# Reading a nanobody's interface with a bacterial O-methyltransferase

The target is a bacterial O-methyltransferase, or possibly one domain of it, and the binder is a nanobody.

Target sequence: MDSLEASKAELEQFGTSIDLLFLDSERSEYPAWWNQIRRVLRPGGLLIVDNVISHQEEVAPFSALIDSEKGYTLSLVPVGKGELLAVKAQI

Starting nanobody: QVQLQESGGGLVQAGGSLRVSCAASGRTETIGTMAWFRQAPGKEREFLAAMKRRGSTDYGDSVRGRFTISRDYAKNSVDLQLDGLRPEDTAVYYCAAALLPLLGEEESVYNYWGQGTQVTVSS

Co-folded model of the target and the binder:
Amino acid sequence: MDSLEASKAELEQFGTSIDLLFLDSERSEYPAWWNQIRRVLRPGGLLIVDNVISHQEEVAPFSALIDSEKGYTLSLVPVGKGELLAVKAQI
Amino acid sequence: QVQLQESGGGLVQAGGSLRVSCAASGRTETIGTMAWFRQAPGKEREFLAAMKRRGSTDYGDSVRGRFTISRDYAKNSVDLQLDGLRPEDTAVYYCAAALLPLLGEEESVYNYWGQGTQVTVSS
């Protein structure tokens, strides 16, 4: 299970198509990473954000940002501490 | 921090209608989803309806077609229109809010709750 604690610059250096991106790092930083996350995630790829129910205050800005973005489908796995799933559209 | 206050409960005859309202205050811009639940005496809390900030809705099976969730932008409230009421709809009706912009029927999704408003349907 990969945890992304990387800076924005590190994401740019790994910039290839990723099928699955799991975020288990500093939740308050995620909005600043959004442009790079969108770039590296392959069409049809899956973004998973951990602990979204238990840490709603920290993750809410990021979840709202994704929800406002065309081409992403959000869903919630509402068990345990909660996981937010975002699927990038093929188009 | 978000505070929720329900209003509009009361006594109504079977077959009648009632509108309950949920006013949100505090940091309301952070609310992603609002929902209504109810709890009759001696029963578990039951999901009724939810609405995302962006307008999508979901309904519990027992009330689909009879209850309608809507947003009143002027009052900054989320209302539940209760139509075709039956004695078994008697319960305390609770408003709930989550910061996540996702429709969920489970209580654990919602971190903020009102104190409830009593709806009583006489036979």

The site spans helical residues (Q56, E57, A60, S63, D67), strand residues (L74, S75, L76, L84) and loop residues (V52, P78) of the target. The starting nanobody meets it mainly through CDR3, while K52 and R54 of CDR2 form salt bridges with target D67. Numbering is sequential along each chain and follows no antibody scheme.

All structures and binding effects here are computed, not measured at the bench. Each mutant carries a replacement in the nanobody and is compared with the running best, initially the starting design.

## 1. V109F

True or false: V109F is predicted to bind less tightly than the running best. True. In CDR3, V109 packs against target L76 and makes a backbone hydrogen bond to Q56. With phenylalanine, no reliable pose emerges, so new contacts cannot be read. The ring may be too large for the space valine fills, and V109 stays.

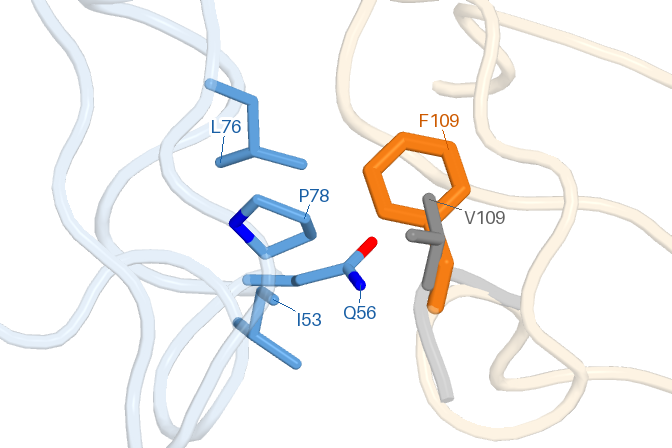
V109F beside target I53, Q56, L76 and P78, with the old side chain gray, the new one orange and target residues blue. Each close-up shows one of several predicted models, with close polar atoms joined by dashes; some don't hold up in repeat predictions, and the text doesn't count them.

## 2. R54H

What is the expected effect of R54H on binding? Essentially none. The CDR2 arginine forms a salt bridge with target D67, whereas the shorter, mostly uncharged histidine only grazes it. This bridge appears dispensable, perhaps because binder K52 also reaches D67. With nothing gained, R54 remains.

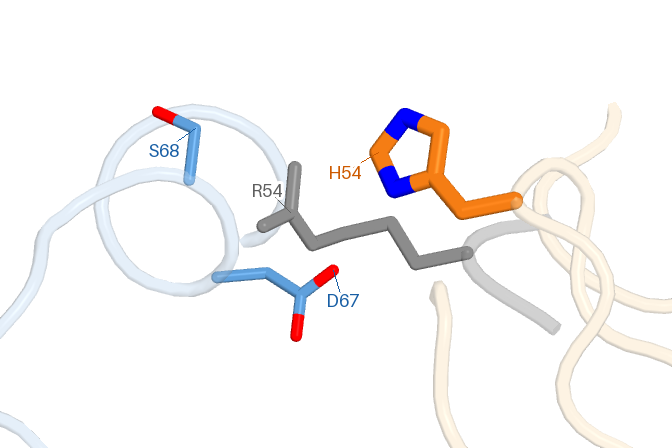
R54H with target D67 and S68.

## 3. L100R

Is L100R a predicted gain, loss or wash? A loss. L100 of CDR3 rests against target V52, Q56 and L76, and the arginine mutant cannot be placed with confidence. A long, charged side chain is plausibly hard to accommodate among these largely nonpolar neighbours. Leucine is kept.

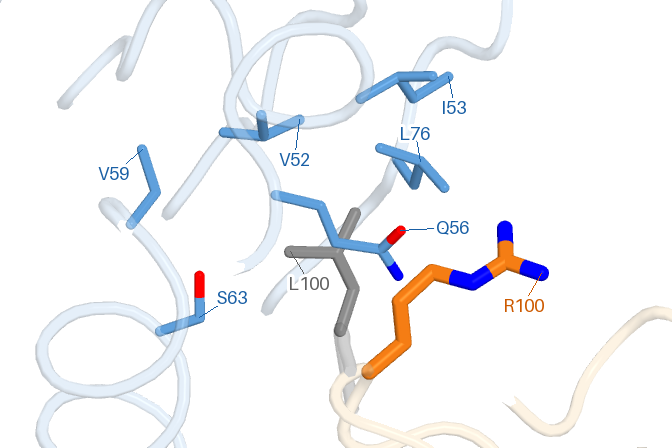
L100R among target V52, I53, Q56, V59, S63 and L76.

## 4. E106K

What is the computed verdict on E106K? Neutral. Glutamate and lysine both lie against target P78 from this CDR3 position. Proline has no charge to pair with, so the contact probably uses the carbon stretch that both side chains share. The running best keeps E106.

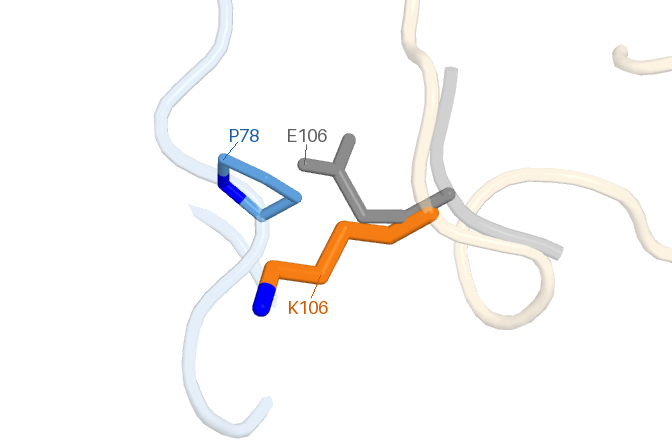
E106K next to target P78.

## 5. L100P

Would the nanobody be expected to bind better or worse after L100P? Worse. Leucine's packing against target V52, Q56 and L76 gives way to an uncertain pose. Proline has less reach and restricts the backbone, and directly before binder P101 it may distort CDR3. The replacement is dropped.

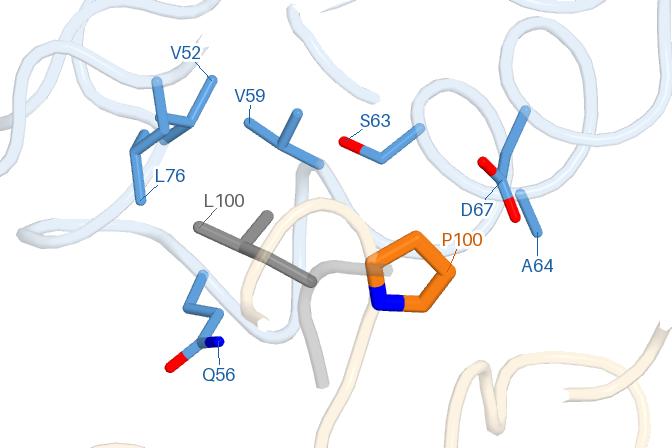
L100P with nearby target residues, including V52, Q56, S63 and L76.

## 6. N111L

Does N111L improve predicted binding? Yes, by a large margin. The CDR3 asparagine only brushes target I53 and Q56, and leucine only brushes Q56. Elsewhere, binder L100 picks up target I53, while binder L99 loses target A60. These small shifts do not explain so large a gain, though leucine may help the loop settle. This mutant becomes the running best.

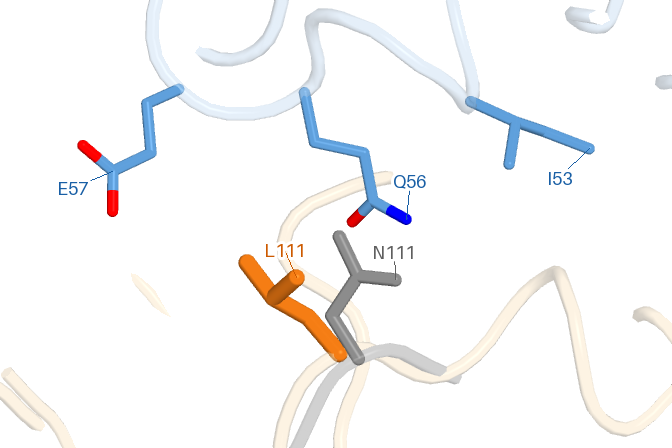
N111L near target I53, Q56 and E57.

## 7. L100Q

True or false: L100Q is predicted to weaken binding. False; it is roughly equal. Leucine packs on target V52, I53, Q56 and L76. Glutamine keeps V52 and Q56, adds A60, and hydrogen bonds to S63 and the backbone of V52, with a backbone hydrogen bond to Q56 as well. Binder Y112 meanwhile loses its hydrogen bond to target E57.

The new polar contacts seem to offset what is lost. Unlike arginine or proline, glutamine is both neutral and flexible, which may be why it fits. L100 is retained.

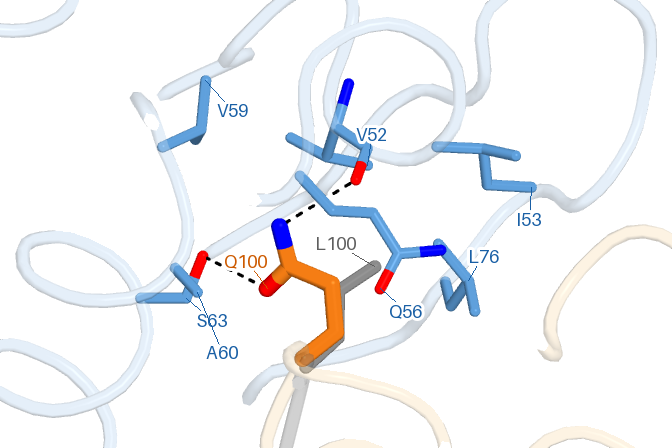
L100Q surrounded by target residues including V52, Q56, A60, S63 and L76.

## 8. A98L

What should A98L do to binding? It is expected to enhance it. Both alanine and leucine make only glancing contact with target Q56 from this CDR3 position. However, binder V109 gains packing on target I53 and P78, while binder L100 gives up I53 and Q56. The larger side chain probably acts indirectly, by reseating the loop. The running best is now N111L/A98L.

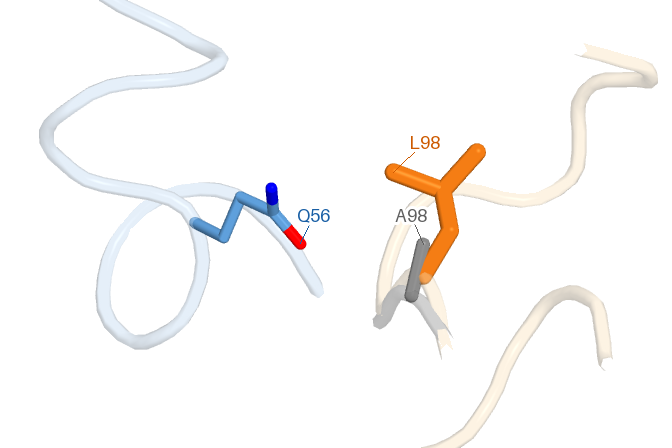
A98L beside target Q56.

## 9. Y112K

Does Y112K come out as a computed gain, loss or wash? A loss. The CDR3 tyrosine hydrogen bonds to target E57, and lysine substitutes a salt bridge. An exposed charge pair competes with water and may be worth little, while the lost ring may have supported the loop. Y112 stays.

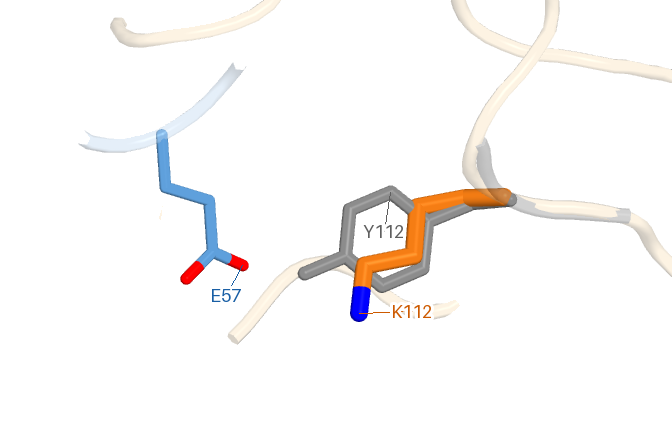
Y112K with target E57.

## 10. L111R

What is the predicted verdict on L111R? Neutral. In the running best, L111 now packs against target Q56 and E57. Arginine trades that packing for a salt bridge with E57, apparently an even exchange, so the position need not be strictly hydrophobic. Leucine is carried forward.

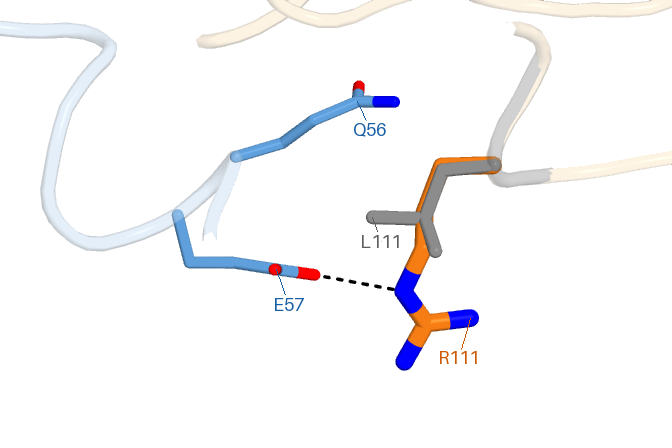
L111R alongside target Q56 and E57.

## 11. L111F

Is modelled binding better or worse after L111F? Worse. Phenylalanine packs on target Q56 and E57 just as leucine does, so the contacts leave the result unexplained. A rigid ring may fit less comfortably than flexible leucine or arginine. L111 remains.

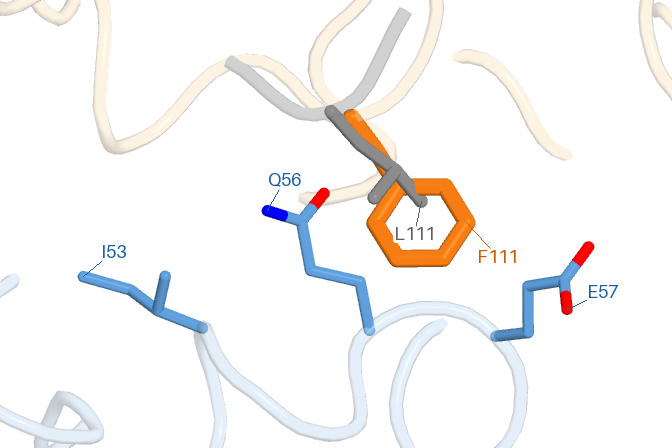
L111F near target I53, Q56 and E57.

## 12. S108T

Does S108T represent a predicted improvement? No, a large regression. S108 in CDR3 sits at the fringe of target I53 and P78, yet the threonine mutant yields no trustworthy pose. The added methyl branch may crowd the target loop or disturb the turn of CDR3. Serine is kept.

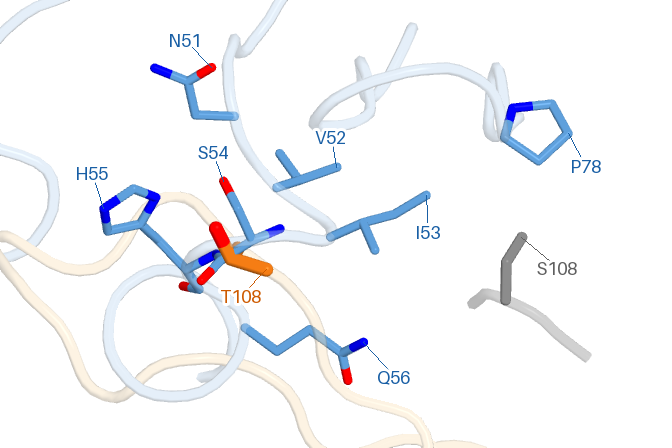
S108T laid onto the earlier design's pose, with target residues including V52, I53, Q56 and P78.

## 13. K52Y

True or false: K52Y is expected to bind less tightly than the running best. True. At this stage, K52 of CDR2 is only in faint contact with target D67. Tyrosine hydrogen bonds to D67, and binder R54 gains a hydrogen bond to its backbone, but binder V109 loses its packing on target L76. The new bonds may come at the price of shifting CDR3, and K52 stays.

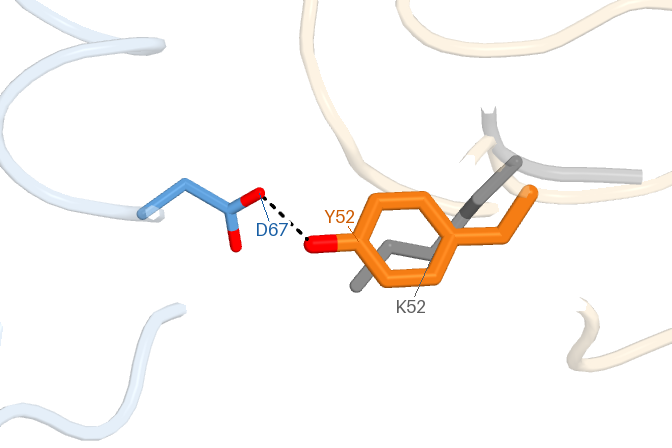
K52Y next to target D67.

## 14. L102I

What effect is L102I expected to have? Tighter binding. From CDR3, both side chains pack on target strand residues L74, S75, L76 and L84, so the contacts alone do not account for the gain. Isoleucine branches closer to the backbone and may match this leucine-rich surface more snugly. The running best becomes N111L/A98L/L102I.

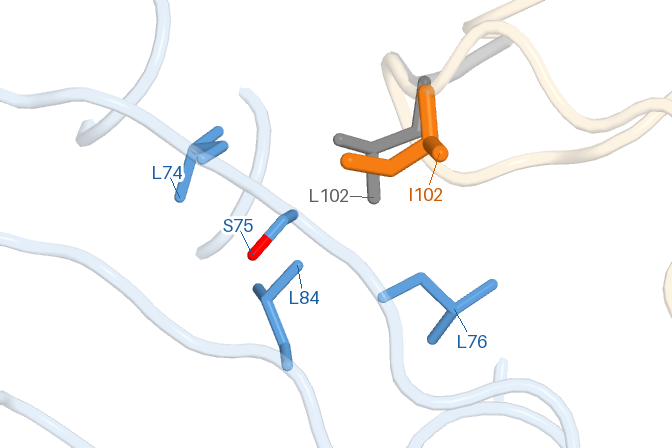
L102I against target L74, S75, L76 and L84.

## 15. L111F

With I102 in place, is L111F a predicted gain, loss or wash? A loss, as before. Leucine here packs on target Q56 alone, and phenylalanine reaches E57 too. The wider contact does not help, which again suggests that the ring's shape is a poor fit. Leucine is retained.

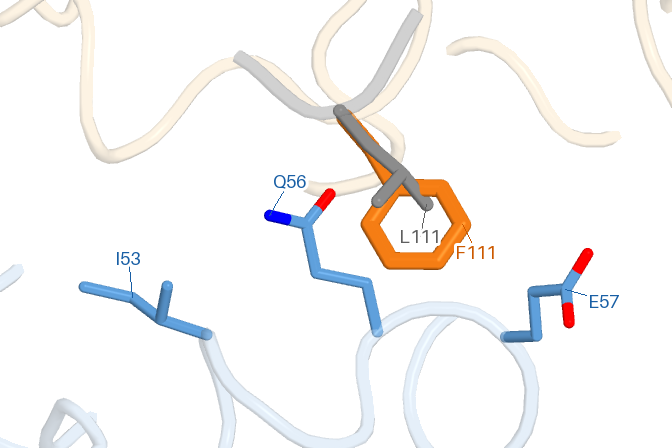
L111F in the I102 background, with target I53, Q56 and E57.

## 16. L98I

What is the computed verdict on L98I? Strongly detrimental. Leucine skims target Q56, whereas isoleucine packs against it, so lost contact is not the explanation. Alanine and leucine both lack a branch next to the backbone, and adding one may push CDR3 out of shape. L98 stays.

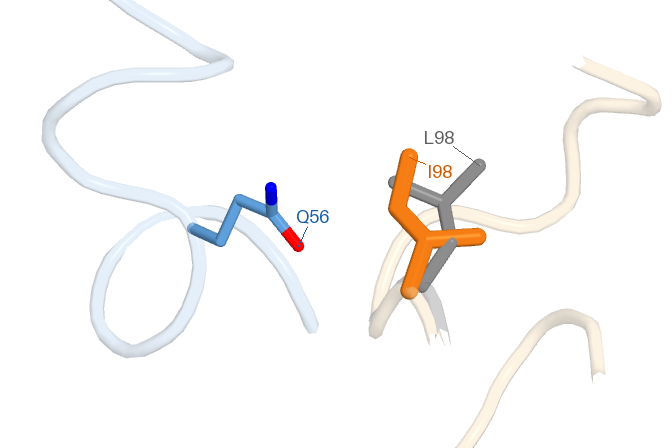
L98I beside target Q56.

## The final design

The overall best is A98L/L102I/N111L. It is predicted to bind far better than the starting nanobody, and its interface is modelled with confidence.

Final nanobody: QVQLQESGGGLVQAGGSLRVSCAASGRTETIGTMAWFRQAPGKEREFLAAMKRRGSTDYGDSVRGRFTISRDYAKNSVDLQLDGLRPEDTAVYYCAALLLPILGEEESVYLYWGQGTQVTVSS

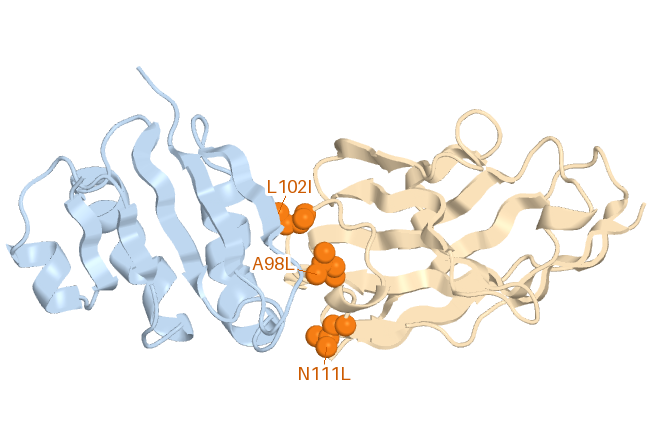
The whole final complex, with the target pale blue, the nanobody pale orange and the side chains that differ from the start as orange spheres.

## What this target wants from a binder

The predictions favor an aliphatic CDR3 spread over the target's strands and loops. Binder I102 covers target L74, S75, L76 and L84, while L100 meets V52 and L76, and V109 meets I53, L76 and P78. Glutamine is tolerated at binder position 100, but arginine and proline are disfavored, as is phenylalanine at 109.

Along the target's helical surface, binder L99 and V109 make backbone hydrogen bonds to Q56, and P101 packs on S63 and D67. Target E57 takes a hydrogen bond from binder Y112 and a salt bridge from R27 of CDR1, while target D67 pairs with binder K52 and R54. The predictions prefer tyrosine to lysine at 112 and lysine to tyrosine at 52. They are indifferent to histidine at 54 and lysine at 106, and neither new salt bridge to E57 improves computed binding.

Lightly contacting binder positions matter too, probably by shaping the loop. The predictions favor leucine at 98, serine at 108 and leucine at 111, where arginine does about as well. They argue against a ring at 111 and, most strongly, against branching next to the backbone at 98 or 108, even though that same shape is preferred at 102.